Target, an archaeal tyrosine--tRNA ligase (possibly a single domain of it): MDVKVSSKMSKSKPHTSIFIHDDEHVIREKMRRAWCPESIDGNPVLEIARYIIFHEFKEFIVDRPAKYGGSITFASYKELEEAYASKRLHALDLKNAVALYLNKIVEPVREYFKNRKEIMEVLAKQQ

Starting binder, a nanobody of 118 residues: QVQLQESGGGLVQPGGSLRLSCIASGRTSSILSMGWFRQVPGKERTFVSGIDTEFGITYYVNSVKGRFTISRDRAKNTVYLQMNSLKPEDTAVYYCAAKVDGYPGLYWGQGTQVTVSS

The two are predicted to dock like this:
Amino acid sequence: MDVKVSSKMSKSKPHTSIFIHDDEHVIREKMRRAWCPESIDGNPVLEIARYIIFHEFKEFIVDRPAKYGGSITFASYKELEEAYASKRLHALDLKNAVALYLNKIVEPVREYFKNRKEIMEVLAKQQ
Amino acid sequence: QVQLQESGGGLVQPGGSLRLSCIASGRTSSILSMGWFRQVPGKERTFVSGIDTEFGITYYVNSVKGRFTISRDRAKNTVYLQMNSLKPEDTAVYYCAAKVDGYPGLYWGQGTQVTVSS
Repeated sequence: MDVKVSSKMSKSKPHTSIFIHDDEHVIREKMRRAWCPESIDGNPVLEIARYIIFHEFKEFIVDRPAKYGGSITFASYKELEEAYASKRLHALDLKNAVALYLNKIVEPVREYFKNRKEIMEVLAKQQ
Repeated sequence: QVQLQESGGGLVQPGGSLRLSCIASGRTSSILSMGWFRQVPGKERTFVSGIDTEFGITYYVNSVKGRFTISRDRAKNTVYLQMNSLKPEDTAVYYCAAKVDGYPGLYWGQGTQVTVSS
């Protein structure tokens, strides 16, 4: 089953989305390659945060090295948008945090199907 | 050590179509993503569309969704931008850009002019 990251971004074929079978490494690589322009309008990484991350979480924490101001917590998408628009948040830090939160969403689903498969295999052997 | 060469710009009437091409050369195996920006005189370059070189995930700014299509020919290290239903506000110099592993900026082509005018 493919999990599509749905947003106002131009959606294409399912193979261009985050899939439930993507492990954390693949999610991070997809985000590393993603275009995250300085502009707000149509920014696909910000759309993921707005429509997926802030739908699932009450706050969004972006980790940064202490010399760049350290961790910053956003309680709403508007706070995140303002920080990015004023260049207080760099694209790389945003993309890393988005990848982390996407993995937080996908990981429980991934583990559920893994556990169910293992259970079915055990039951089949008990005949 | 990446060079980009655009082609396909020109003059077209509103509602018309153009196809831009960008050929990459040099250390092309280091390219993470390729894309298109455009610039109107007196303004900054703005993102139009992009595609990553591993997963084929495509990106579009809202104003071009449904009208522009980005695609890639991996064997030729070429990215295309099919521009349909062109509007006067699409008039700009279009630049190919490449995001390269280990380089904090972007590599740029020389640009190709697109003019949409009746």

The site on the target combined helical residues (Val26, Glu29, Lys30, Arg32, Arg33, Pro44, Glu47, Lys95) with loop residues (Ala34, Trp35, Pro37, Ser39, Asp41, Gly42). The nanobody met it with all three CDRs and part of its framework. Numbering is sequential along each chain, with no antibody scheme applied. Replaced residues always belong to the binder, and the residues they touch belong to the target.

All structures and binding changes here were computed, and none was measured. Each candidate was made from, and compared with, the best design so far, called the reference.

The first candidate changed Asp52 to Thr in CDR2 and Lys99 to Gln in CDR3. Asp52 had rested against the target's Arg33, while Lys99 lay on Trp35, close to the like charge of Lys95. Predicted affinity fell sharply, and the starting design remained the reference. The model could not place this binder reliably. Losing an acid beside Arg33 may have mattered, but the replacements were not tested separately.

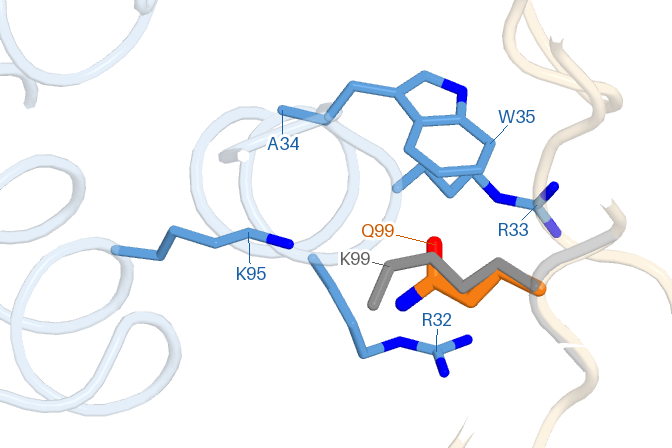
Lys99 to Gln, overlaid on the earlier pose near target Trp35 and Lys95, with the old side chain gray, the new one orange and target residues blue. Each close-up shows one of several predicted models, with close polar atoms joined by dashes; the discussion ignores those that don't recur across predictions.

The next candidate paired Met34 to Phe in CDR1 with Lys99 to Leu. Met34 had hydrogen-bonded through its backbone to the target's Trp35, the residue Lys99 leaned on. The pair was predicted to stabilize the complex and was carried forward. Phe34 kept the backbone bond and Leu99 stayed on Trp35, although the binder's Asn62 lost its hydrogen bond to Asp41. Leucine plausibly offered the indole a nonpolar neighbor without repelling Lys95, but Phe34 may also have contributed.

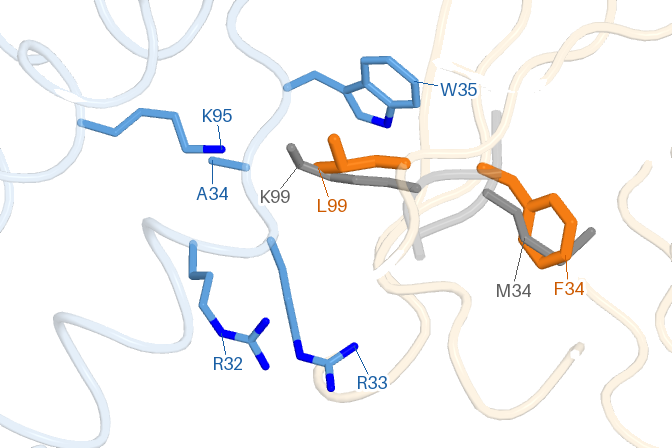
Lys99 to Leu and Met34 to Phe, with target Arg33, Trp35 and Lys95.

Two CDR2 replacements followed, Thr53 to Ile and Phe55 to Trp. Thr53 had hydrogen-bonded to the target's Arg33, and Phe55 lay across Val26, Glu29, Lys30 and Arg33. Predicted affinity decreased steeply. Ile53, lacking a hydroxyl, made no lasting contact, and Trp55 missed Val26. The binder's Leu32 also lost its backbone bond to Arg33, and Asp52 lost contact with it, suggesting that the whole arrangement around this arginine had loosened.

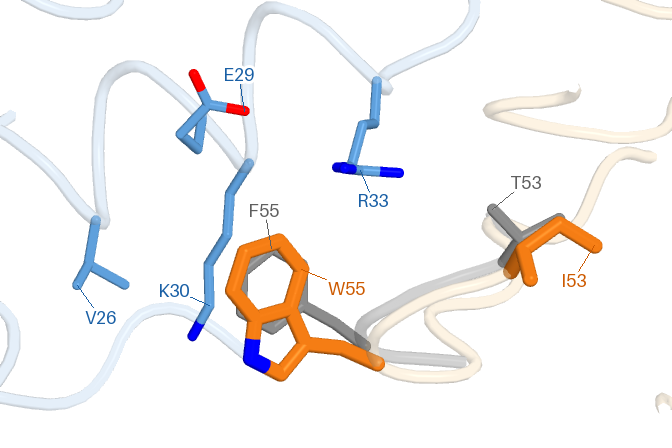
Phe55 to Trp and Thr53 to Ile, with target Val26, Glu29, Lys30 and Arg33.

Tyr59 to Leu in CDR2 was combined with Leu99 to Tyr. Both old residues had touched the target's Trp35, and Tyr59 also reached Ala34 and Pro44. The combination was predicted to be very harmful. No dependable pose emerged, so it was unclear whether position 59 missed its ring, position 99 had no room for one, or both.

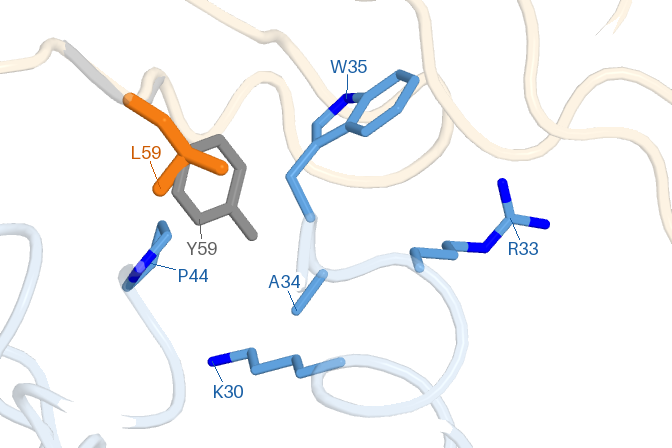
Tyr59 to Leu, overlaid on the earlier pose near target Ala34, Trp35 and Pro44.

Another candidate changed Thr58 to Asp in CDR2 and Leu106 to Thr in CDR3. Thr58 had no regular partner, whereas Leu106 sat against the target's Trp35. Predicted affinity rose, and this became the reference. Asp58 only grazed His15, and Thr106 remained on Trp35. The binder's Ala97 gained contact with that tryptophan while Tyr59 lost it. A smaller residue at 106 may have let the indole settle differently, or the added acid may have suited this basic target.

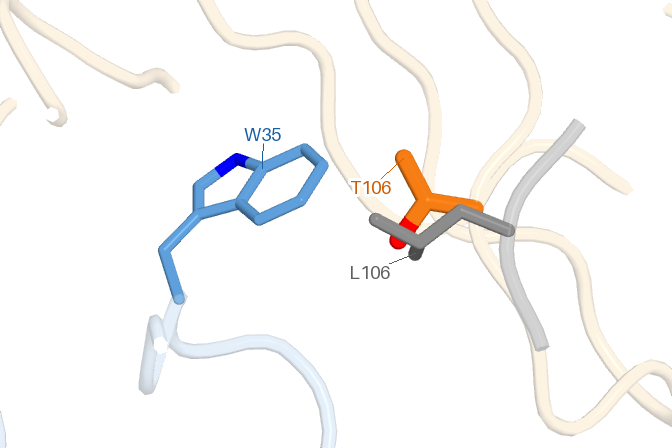
Leu106 to Thr, with target Trp35.

Phe55 to Tyr was then tried alone, adding a hydroxyl to the ring that covered the target's Val26, Glu29, Lys30 and Arg33. It was predicted to be harmless but no help, so Phe55 stayed. Tyrosine touched the same residues, which suggested that the ring did the work.

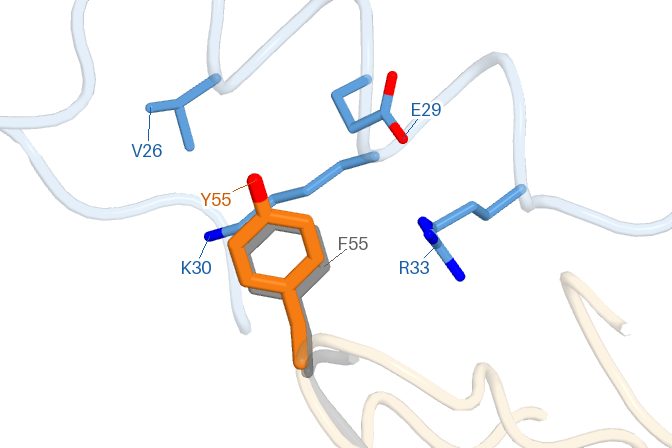
Phe55 to Tyr, with target Val26, Glu29, Lys30 and Arg33.

Phe55 to Met, on that same helical patch, came with Asp101 to Glu in CDR3, where Asp101 had formed a salt bridge with the target's Arg32. Predicted affinity decreased. Glu101 preserved the bridge, but Met55 reached only Glu29 and Lys30. A flexible chain probably covered the patch less well than a flat ring, though a cost from the longer acid could not be excluded.

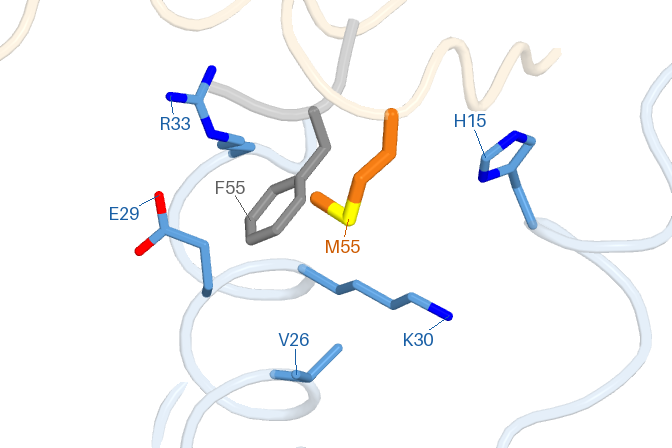
Phe55 to Met, with target Val26, Glu29, Lys30 and Arg33.

Phe55 to Asn put a small amide where the ring had spanned the helix from Val26 to Arg33. This single replacement was predicted to destabilize the complex severely, and the model found no convincing pose. The patch apparently needed a broad nonpolar face against the valine and the carbon stems of its charged residues.

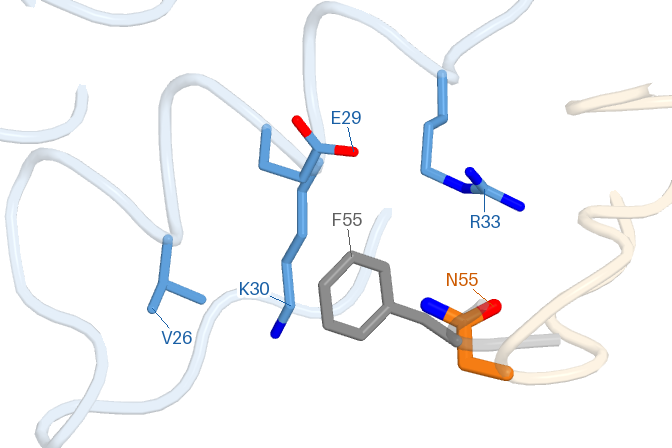
Phe55 to Asn, with target Val26, Glu29, Lys30 and Arg33.

The next replacement was Tyr59 to Trp. In the reference, Tyr59 touched only the target's Pro44. Predicted affinity increased, and the candidate became the new reference. Trp59 kept Pro44 and also reached Ala34 and Trp35, while the binder's Asp101 added packing against Arg32. The larger ring likely bridged these nonpolar loop and helix residues more fully.

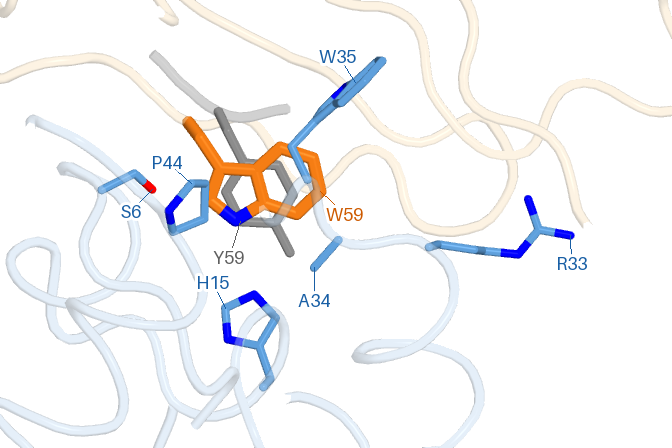
Tyr59 to Trp, with target Ala34, Trp35 and Pro44.

Gly35 to Ser in CDR1 was paired with Phe55 to Tyr. The binder's Gly35 had just brushed the target's Trp35, and Phe55 still covered its helical patch. Predicted affinity fell a long way, and no reliable pose was found. Since Tyr55 alone had been neutral on an earlier reference, serine was the likelier cause, perhaps taking space that the indole needed.

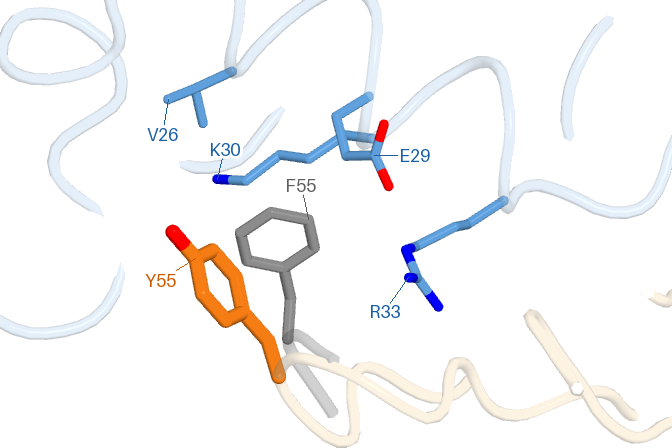
Phe55 to Tyr, overlaid on the earlier pose near target Val26, Glu29, Lys30 and Arg33.

A further candidate changed Glu54 to Tyr in CDR2 and Leu99 to Ile. Both old residues had lain against the target's Arg33, and Leu99 also met Trp35. Predicted affinity was essentially unchanged, and the reference was kept. Tyr54 stayed on Arg33, Ile99 retained only Trp35, and the binder's Asp101 lost its packing on Arg32. Both positions seemed to allow some variation, unless opposite effects had canceled.

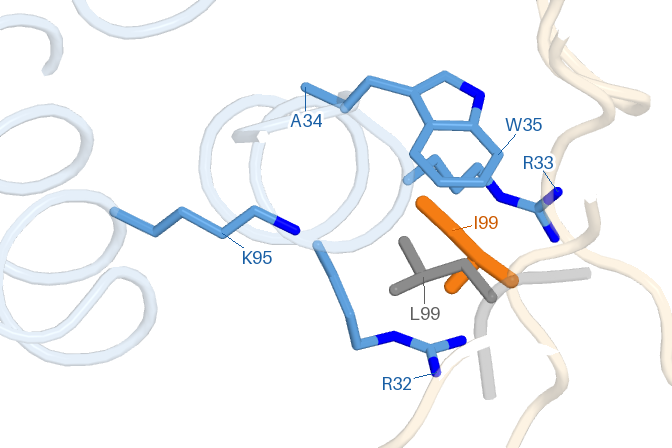
Leu99 to Ile, with target Arg32, Arg33 and Trp35.

Ser33 to Leu altered a CDR1 residue that had hydrogen-bonded to the backbone of the target's Arg33 and nestled against Trp35. The replacement was predicted to be very harmful, and the binder could not be positioned with confidence. Leucine cannot make that side-chain bond and was probably too bulky so near the target's backbone.

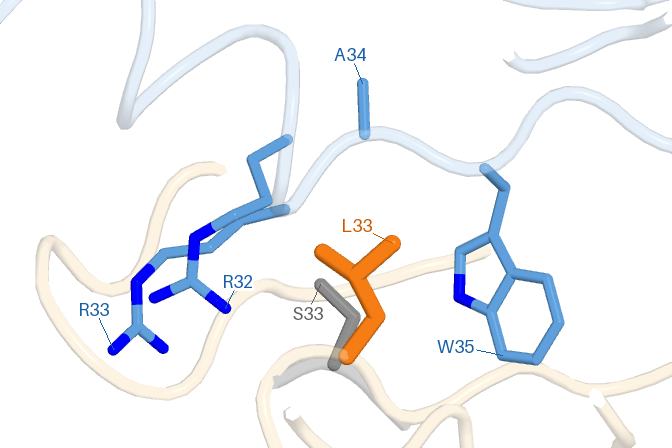
Ser33 to Leu, overlaid on the earlier pose near target Arg33 and Trp35.

Asp52 to Tyr and Thr53 to Ser changed neighbors that had both engaged the target's Arg33, by packing and by a hydrogen bond respectively. Together they were predicted to destabilize the complex greatly. Tyr52 touched Arg33 and Ala34 and hydrogen-bonded to the backbone of Trp35, but Ser53 held no steady contact. The binder's Glu54 left Arg33, and Trp59 traded Ala34 and Trp35 for Ile48. The new ring may have displaced Trp59 while removing a useful negative charge.

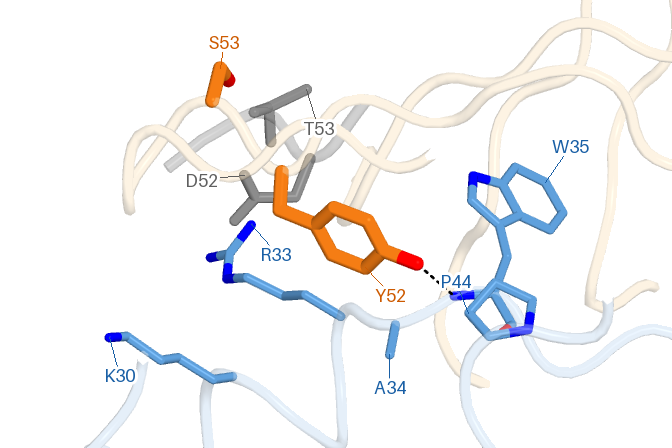
Asp52 to Tyr and Thr53 to Ser, with target Arg33, Ala34, Trp35 and Pro44.

Gly56 to Asp in CDR2 accompanied Ala97 to Phe in CDR3. Gly56 had no consistent contact, while Ala97 bordered the target's Trp35. Predicted affinity dropped heavily, leaving no trustworthy pose. Phenylalanine may have crowded the tryptophan, or the CDR2 turn may have depended on glycine's flexibility.

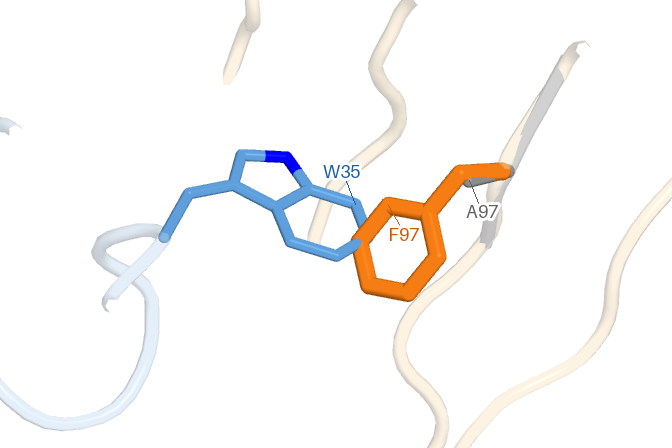
Ala97 to Phe, overlaid on the earlier pose near target Trp35.

Gly50 to Arg and Asp58 to Asn were both CDR2 replacements. Gly50 had lightly touched the target's Trp35, and Asp58 by now had no steady partner. The pair was predicted to be strongly harmful, and the pose became uncertain. Arginine might not have fitted beside the indole, and both replacements made the binder more positive against a site rich in basic residues.

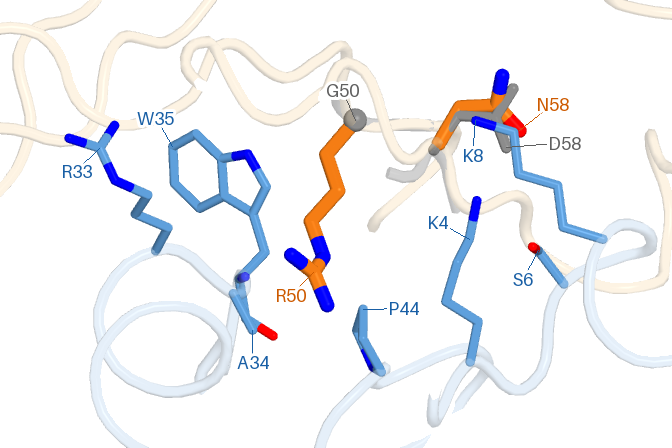
Gly50 to Arg and Asp58 to Asn, overlaid on the earlier pose near target Arg33, Ala34, Trp35 and Pro44.

Gly35 to Ala was tested with Ala98 to Leu in CDR3. Each old residue had only skimmed the target's Trp35. Predicted affinity decreased sharply. The pose shifted, and neither new residue held contact with the target. The binder's Trp59 lost Ala34, Val61 lost Gly42, and Leu99 lost Arg33. As with Ser35, added bulk may have disturbed the space around the tryptophan, though Leu98 could have been equally responsible.

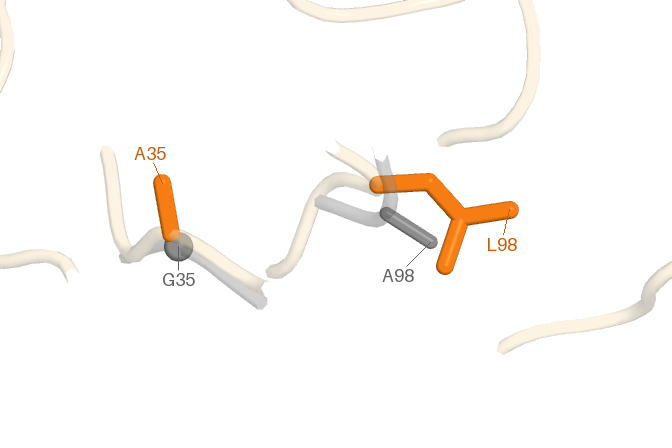
Gly35 to Ala and Ala98 to Leu, with the old binder overlaid on the new pose and no target residue near enough to draw.

Leu32 to Lys and Phe34 to Trp were made together in CDR1. Leu32 had lain against the target's Arg32 and Arg33, with a backbone bond to the latter, and Phe34 had a backbone bond to Trp35. Predicted affinity fell. Both bonds survived, but Lys32 no longer touched Arg32, and the binder's Asp101 lost its packing there. A positive charge beside two arginines was a plausible cause, although the effect of Trp34 was not isolated.

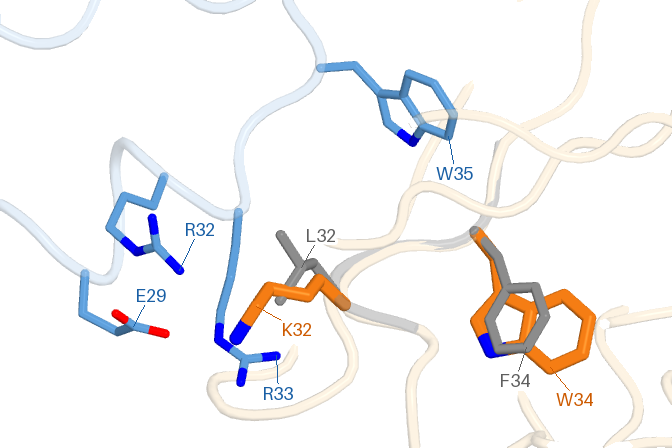
Leu32 to Lys and Phe34 to Trp, with target Arg32, Arg33 and Trp35.

The best design overall was the reference established by Tyr59 to Trp, which also carried Met34 to Phe, Lys99 to Leu, Thr58 to Asp and Leu106 to Thr. Its predicted affinity was far above that of the starting design, and its interface was modelled with confidence.

Its sequence was: QVQLQESGGGLVQPGGSLRLSCIASGRTSSILSFGWFRQVPGKERTFVSGIDTEFGIDWYVNSVKGRFTISRDRAKNTVYLQMNSLKPEDTAVYYCAALVDGYPGTYWGQGTQVTVSS

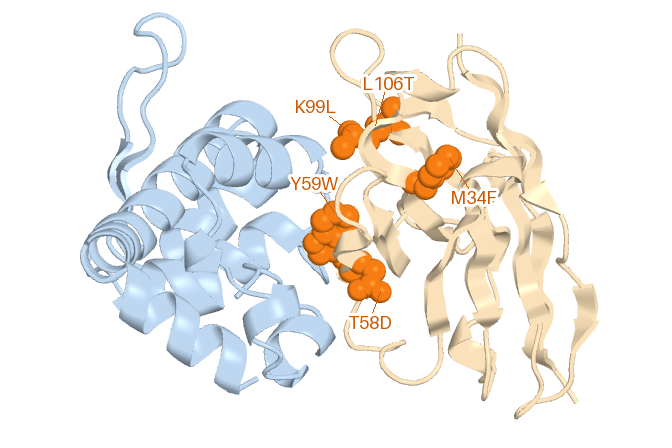
The whole final complex, with the target pale blue, the binder pale orange and the side chains that differ from the start as orange spheres.

The predictions favored a binder built around the target's Trp35 and Arg33. The tryptophan was enclosed by the binder's Phe37, Phe47, Trp59, Ala97, Leu99 and Thr106, with a backbone bond from position 34. The best design kept Gly35 and Gly50 beside it, and an uncharged aliphatic residue at 99. Arg33 was held by Leu32, a small hydrogen-bonding Ser33, and the polar run of Asp52, Thr53 and Glu54, while an acid at 101 paired with the target's Arg32. Single replacements gave the clearest preferences: serine over leucine at 33, Phe or Tyr at 55 to cover the helix, and Trp at 59 to span Ala34, Trp35 and Pro44.

The predictions argued against a small polar residue at 55 and extra bulk at 33. Less firmly, because the evidence came from paired replacements, they also disfavored enlarging binder positions 35, 50, 97 or 98, replacing Asp52 or Thr53, and bringing positive charge near the target's arginines or Lys95.